Scientist: The target is CdiI from Pseudomonas: MMAAFSLSWVFGVGAQAKGGRNRFPSWDDVLSCLELIREGKGSVTLELASKTAVGPQSLQVQSEGGKYVVSLGEDDGVDYIVRSYRNLKLQGIPFEVLGDVWDGVLICDDFSILKNIFEEFFLTGDVSKELLN

The starting nanobody, numbered sequentially, is: QVQLQESGGGLVQPGGSLRLSCAASGRIPSNYDMSWFRQAPGKEREFVATAHRRLGSTFYADSVQGRFTVSRDNAKNTVYLQMNSLKPEDTAVYYCAITPIGMLSGSGAYWGQGTQVTVSS

A model of the two together, with the target as the first chain:
Amino acid sequence: MMAAFSLSWVFGVGAQAKGGRNRFPSWDDVLSCLELIREGKGSVTLELASKTAVGPQSLQVQSEGGKYVVSLGEDDGVDYIVRSYRNLKLQGIPFEVLGDVWDGVLICDDFSILKNIFEEFFLTGDVSKELLN
Amino acid sequence: QVQLQESGGGLVQPGGSLRLSCAASGRIPSNYDMSWFRQAPGKEREFVATAHRRLGSTFYADSVQGRFTVSRDNAKNTVYLQMNSLKPEDTAVYYCAITPIGMLSGSGAYWGQGTQVTVSS
């Protein structure tokens, strides 16, 4: 592993929400957080521990009821952009996730895909543009 | 700071048409959309339509599907809302908003000043 990450999470919402941070997490640490939000409400974020001038910086999932909004923040040398999962089968159907409503085109509904995205980012520092674009 | 200015509102009879415009001054970040919302008297602001900038698709509220068309002119940094077959229940202040791509809620949106649309005989 060449990249070092900081892991952060928020489980639940409102006054019952609990959050935390883990610097230099193992993959098992990341996976444990993903499993805790698999069916519930919460968010999990991986950030590069040290800044880079260009490239992916932060991967986040927002989760509610098995629906995931997955975002990769990237500095492209000109702007800070967000790459997202694209789900054409859900396009045009609205989904509420953590108090915001999203076009279903932004919704991942497959936990295995979510795990693969996070694992690729953890291992390589990026995610294929076929998965997040 | 981006500023939004809506225009094209007015009074129209039921069944009529109007075209709204929203011009943005300044740069809109590439991961954001310009979207349309509206607020009728005594009601909460509600989503109307968006043309997803990077996704190549549109999204419409059920109440306007088939009657309203959203479009974008990137050269003019302007988004349009063509409203056909207008009904009295379309009466509202229409707002242009800058929202994250794919988001249909107004959480964290940057709002224009609004333009009044009144559909009345």

Colleague: All structures and binding effects here are computed, and experiments would be needed to confirm them.

Scientist: What does R54->M/L55->Y do in the binder's CDR2?

Colleague: It is predicted to be very damaging. Originally, R54 grazes target V82, R86 and N133, while L55 grazes target R86, V105 and L106. The variant cannot be placed reliably, and those light contacts do not explain why.

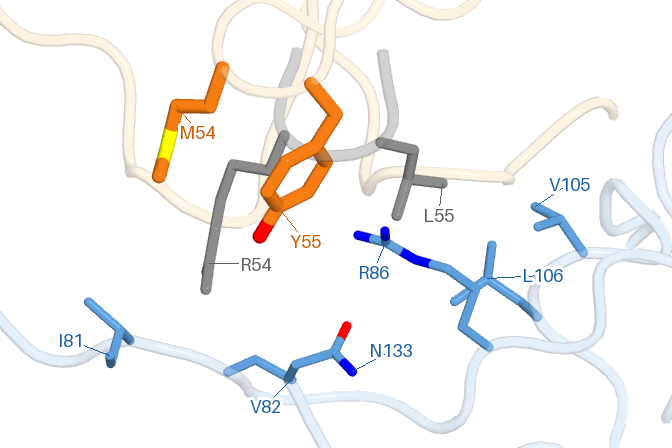
R54->M/L55->Y is overlaid on the earlier pose, with old side chains gray, new ones orange, and target residues including V82, R86 and V105 blue. Only one of the repeated predictions is pictured each time, with dashes for its possible hydrogen bonds; the text counts only contacts that most of the models share.

Scientist: And L55->F/L104->K, spanning CDR2 and CDR3?

Colleague: That ranks far below the start, with no dependable pose. Binder L104 normally lies against target V101, W102 and D103. Lysine may suit that partly hydrophobic patch poorly, though the larger ring at binder position 55 could also matter.

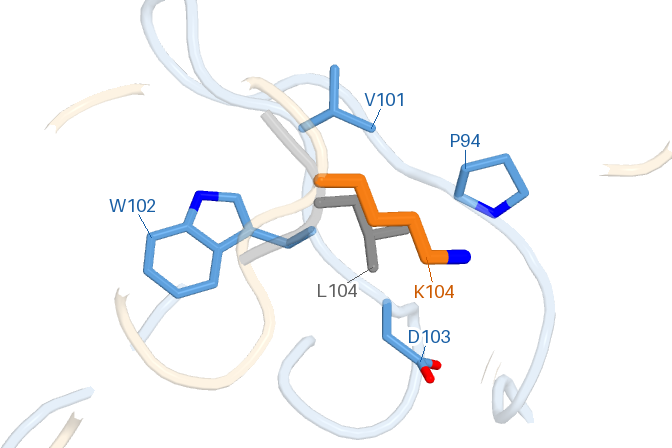
L104->K is overlaid on the earlier pose beside target V101, W102 and D103.

Scientist: How about S30->N in CDR1 with S107->K in CDR3?

Colleague: Predicted binding is sharply reduced, so the start remains the running best. Binder S30 skims target D79 and I81, and binder S107 hydrogen-bonds to target D100. The variant's placement is too uncertain to show what goes amiss.

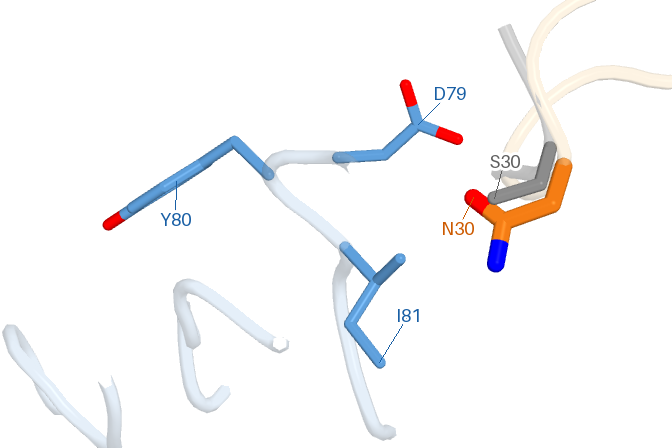
S30->N is shown near target D79, Y80 and I81.

Scientist: What happens with M103->K alone, in CDR3?

Colleague: It comes out far ahead in the prediction and becomes the running best. Like methionine, lysine rests against target D100 and W102, but its positive tip adds a salt bridge to D100, which probably explains the gain. Binder L55 also settles against target V105.

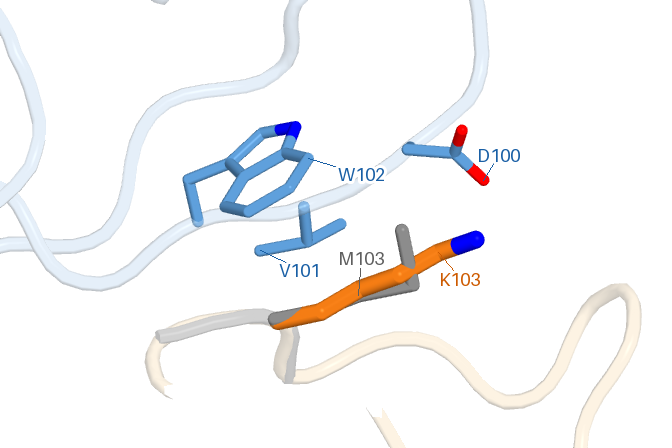
M103->K is shown with target D100, V101 and W102.

Scientist: From there, what about L55->D/K103->T?

Colleague: This is expected to be a much weaker binder, and its pose is unresolved. Threonine cannot form the salt bridge to target D100, while aspartate puts a charge where leucine meets target R86 and V105. Either could be costly.

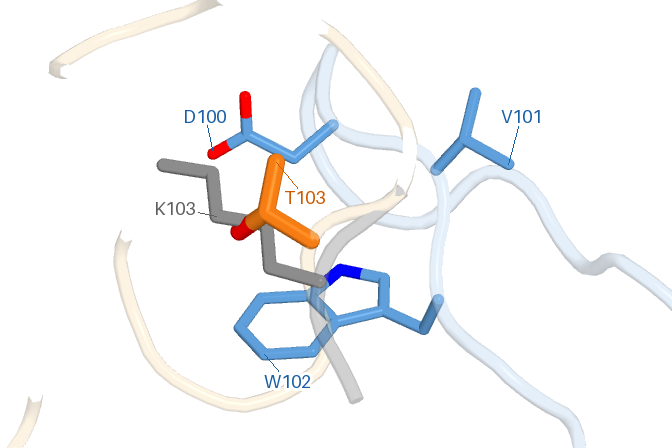
K103->T appears beside target D100 and W102.

Scientist: And F59->I, at the end of CDR2?

Colleague: It ranks far lower. Phenylalanine covers target G92, I93, P94 and D103, whereas isoleucine reaches only G92 and D103. The pose shifts, and binder R54 loses a hydrogen bond to the backbone of target N133. A broad, flat ring seems to fit this surface better.

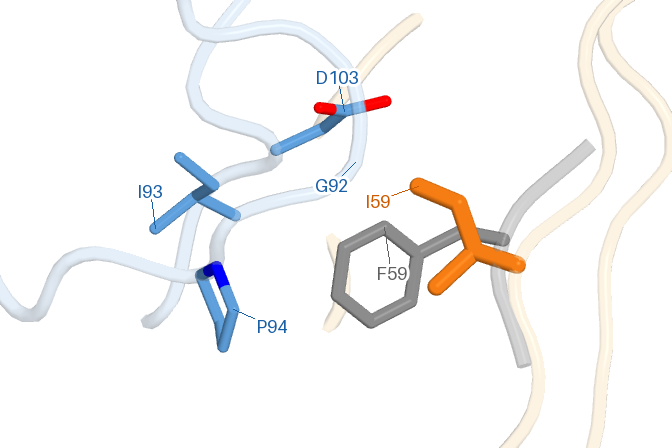
F59->I is shown with target G92, I93, P94 and D103.

Scientist: What does the round with N31->G/S107->T give?

Colleague: The pair is predicted to be tolerated, with little change, and is not carried forward. In CDR1, glycine gives up most of the contact with target V82, while threonine preserves the hydrogen bond to target D100. Binder S30 and P100 gain contact with target I81 and W102 respectively, but binder S105 loses its packing against target V101.

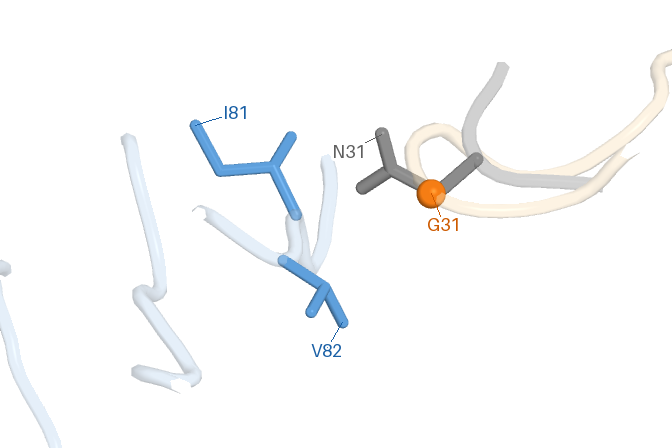
N31->G appears next to target I81 and V82.

Scientist: Suppose the pair is N31->G/H52->Y?

Colleague: Predicted binding is greatly improved, and both replacements enter the running best. In CDR2, tyrosine keeps histidine's hydrogen bond and packing with target D103. Glycine again eases off target V82, while binder R27 and P29 close onto target D79, and binder S30 onto target I81. Binder R54 loses its bond to target N133, and binder S105 its packing against target V101. The previous round hints that tyrosine matters, but nothing isolates it.

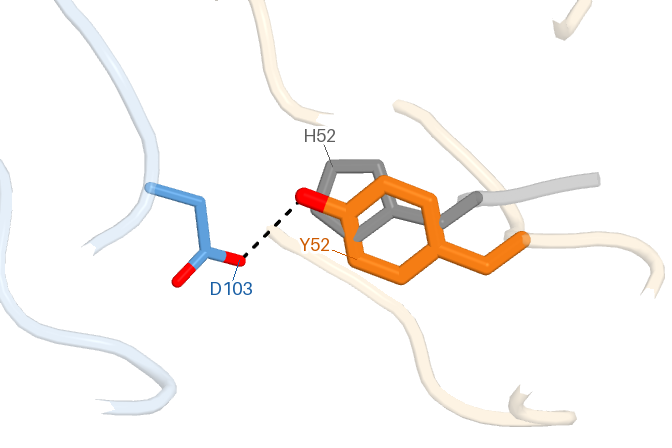
H52->Y is shown facing target D103.

Scientist: What about adding S30->Q/T99->L/I101->T?

Colleague: That is predicted to be advantageous, and all three join the running best. Glutamine retains serine's contact with target I81 and backbone hydrogen bond to target V82. In CDR3, position 99 still makes no steady contact, and position 101 still only brushes target R86, W102 and L106. Binder S105 regains its packing against target V101, but the contacts otherwise leave the gain unexplained.

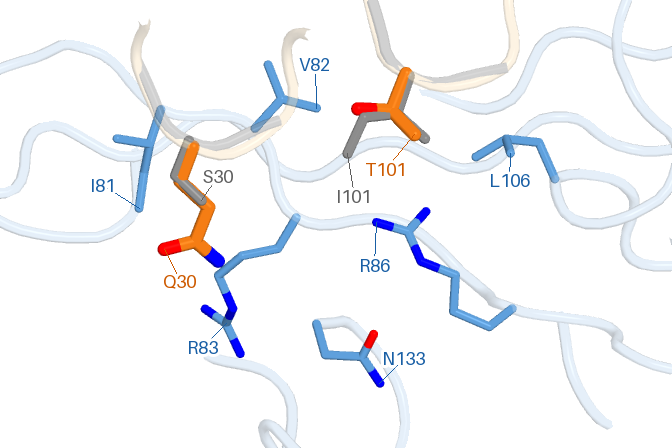
S30->Q/I101->T is shown with target I81, V82, R86 and L106.

Scientist: How does G31->K fare?

Colleague: It comes out behind in the prediction. Lysine reaches the backbone of target N133 with a hydrogen bond, but its neighbors lose ground: binder P29 leaves target D79, and binder Q30 and Y32 lose their backbone bond and packing, respectively, with target V82. Glycine may let the whole loop sit closer.

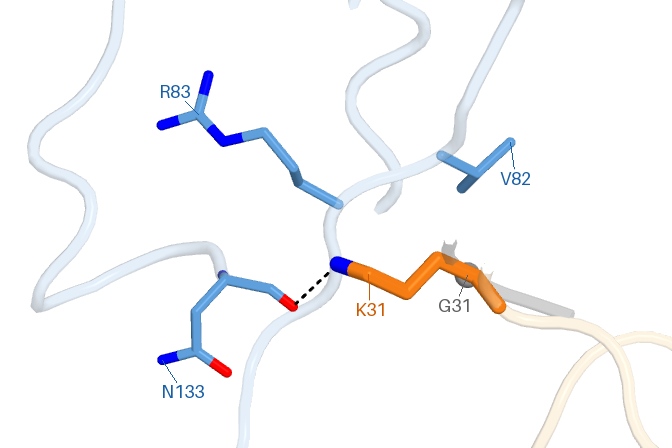
G31->K appears with target V82, R83 and N133.

Scientist: And S57->G/T101->H, in CDR2 and CDR3?

Colleague: The pair ranks lower. Binder position 57 stays in marginal contact with target Q91. Histidine now leans on target L106, but binder L55 loses target V105, perhaps through crowding at these adjacent residues.

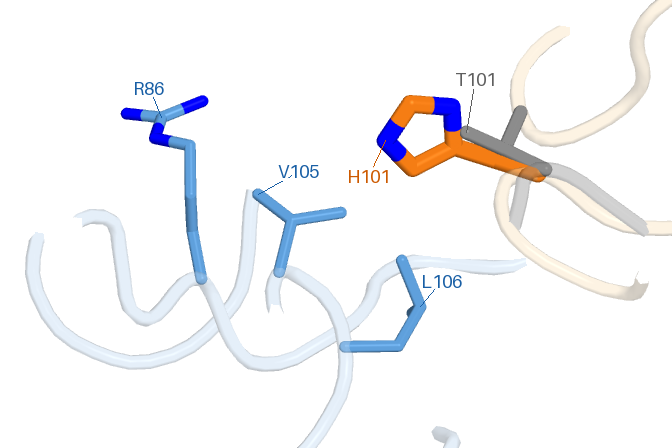
T101->H is shown near target R86, V105 and L106.

Scientist: What is the result of G31->D/S105->G?

Colleague: Predicted binding is greatly reduced. Aspartate contacts target V82, yet the same CDR1 contacts vanish as with lysine. In CDR3, glycine gives up serine's hydrogen bonds to target D100 and the V101 backbone, along with its packing. Both losses plausibly contribute.

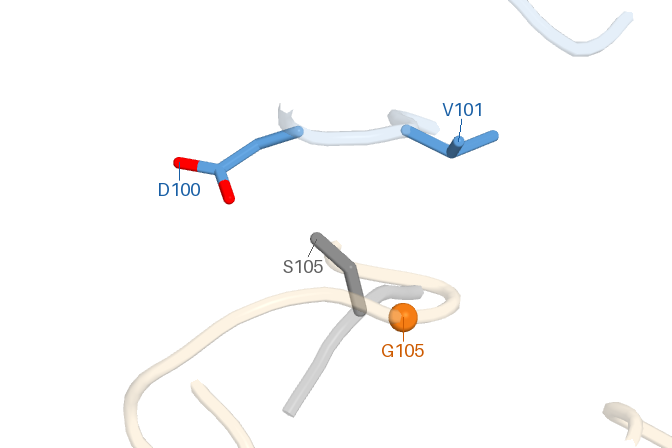
S105->G is shown beside target D100 and V101.

Scientist: What about L104->F/S105->G?

Colleague: It falls far behind in the prediction. Phenylalanine keeps leucine's contacts, including the backbone bond to target V101, but serine's hydrogen bonds disappear again. Binder F59 also loses target P94 and D103. The cost cannot be divided between the two replacements.

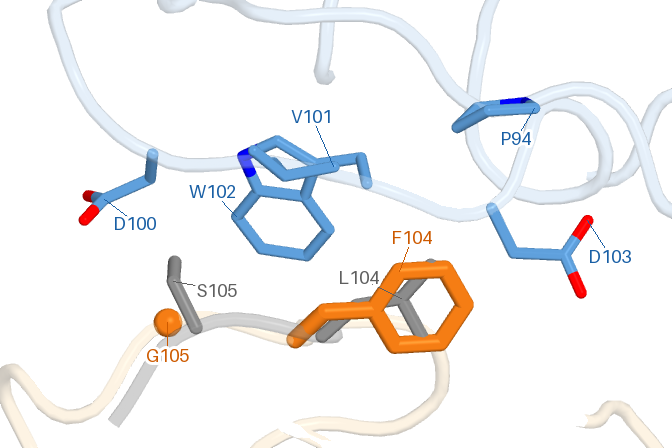
L104->F/S105->G appears with target P94, D100, V101, W102 and D103.

Scientist: And Y32->D/G102->N/S105->G?

Colleague: The combination is predicted to be severely damaging, leaving no trustworthy pose. It removes the ring lying against target V82 and the serine hydroxyl near target D100. It also adds a side chain where binder G102 bonds backbone to backbone with target D103, possibly a tight spot.

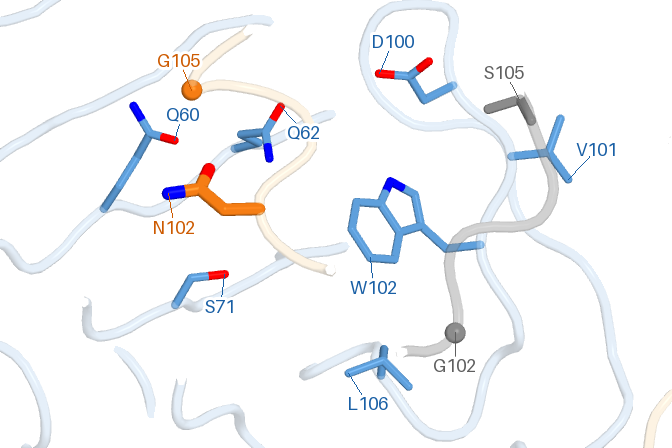
G102->N/S105->G is overlaid on the earlier pose near target D100, V101 and W102.

Scientist: What if Q30->S/G31->N restores the starting CDR1?

Colleague: That is expected to be a weaker binder. Asparagine contacts target V82 and hydrogen-bonds to its backbone, but serine loses the backbone bond to V82 and only skims target I81. Binder P29 and Y32 lose their contacts too. Again, a side chain at binder position 31 appears to unseat its neighbors.

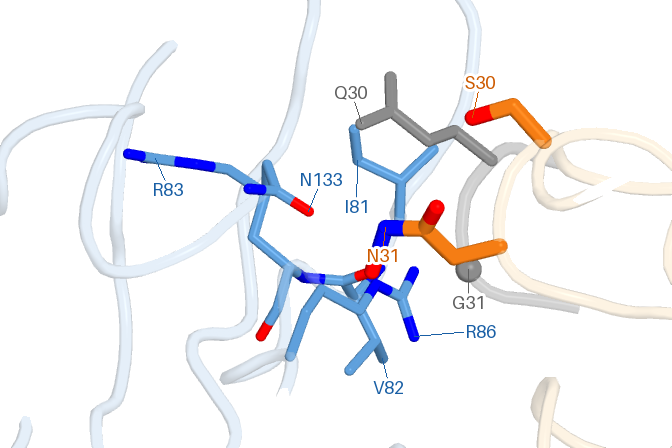
Q30->S/G31->N is shown with target I81, V82 and R83.

Scientist: How about Y32->F by itself?

Colleague: Predicted binding is essentially unchanged, and the running best keeps tyrosine. Either ring rests on target V82, suggesting that the hydroxyl adds little.

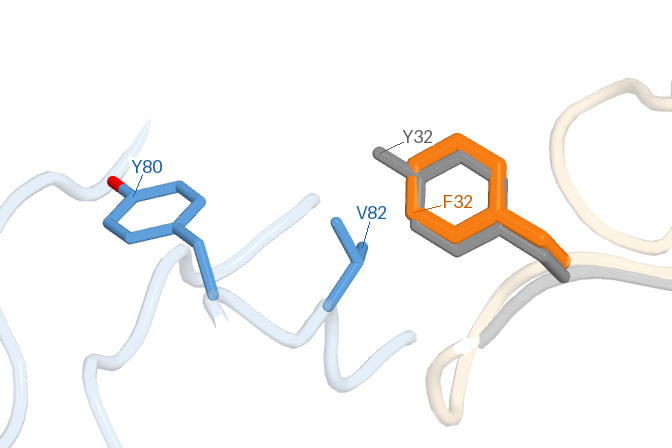
Y32->F appears beside target Y80 and V82.

Scientist: And P29->L/S105->R?

Colleague: It ranks lower. Leucine still touches target D79. Arginine keeps contact with target V101 and forms a salt bridge to target E96, but lacks serine's hydrogen bonds. That trade may be unfavorable, or the loop may miss proline's rigidity.

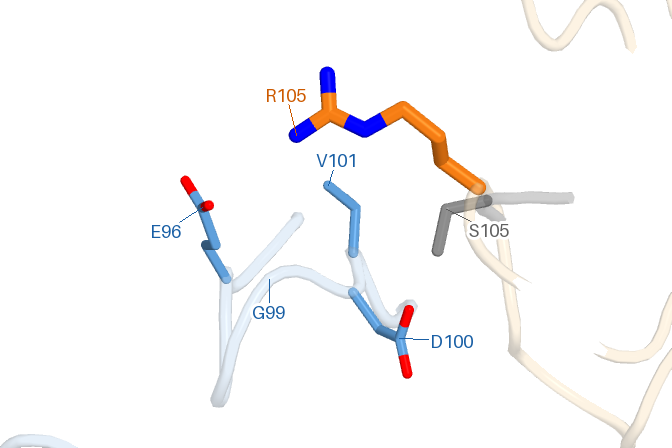
S105->R is shown with target E96, D100 and V101.

Scientist: Which design is best overall?

Colleague: The one carrying S30->Q/N31->G/H52->Y/T99->L/I101->T/M103->K, which ranks far higher than the start and has a confidently predicted interface: QVQLQESGGGLVQPGGSLRLSCAASGRIPQGYDMSWFRQAPGKEREFVATAYRRLGSTFYADSVQGRFTVSRDNAKNTVYLQMNSLKPEDTAVYYCAILPTGKLSGSGAYWGQGTQVTVSS

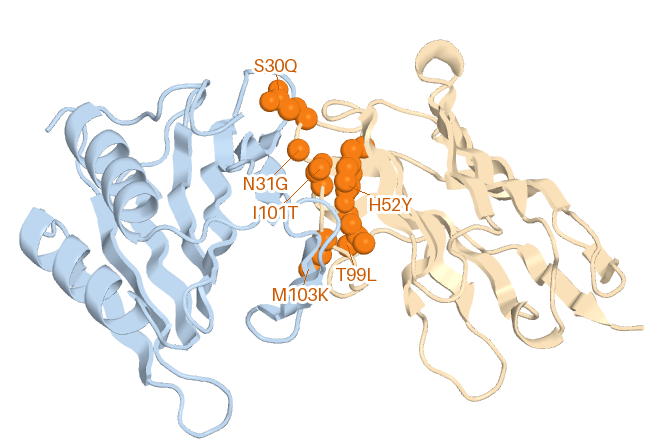
The final complex shows the target in pale blue and the binder in pale orange, with side chains that differ from the start as orange spheres.

Scientist: So what does this target want from a binder?

Colleague: The predictions favor a CDR3 that pairs with the target strand from D100 to D103. Binder G102 and L104 supply backbone hydrogen bonds, with nonpolar L104 and P100 against target W102. Target D100 is best met by a long, positive side chain at binder position 103, the clearest single gain, and a small hydrogen-bonding serine at 105.

In CDR2, they favor aromatic Y52 and F59 around target D103, and leucine at 55 against target R86 and V105. In CDR1, they favor positive R27 and proline 29 at target D79, Q30 along target I81 and V82, glycine at 31, and an aromatic ring at 32.

They discourage trading the binder's F59 ring for isoleucine or giving position 31 a side chain. Every variant replacing binder L55, L104 or S105 also ranks lower, although always alongside other replacements. A new contact seems a poor bargain when it costs established ones.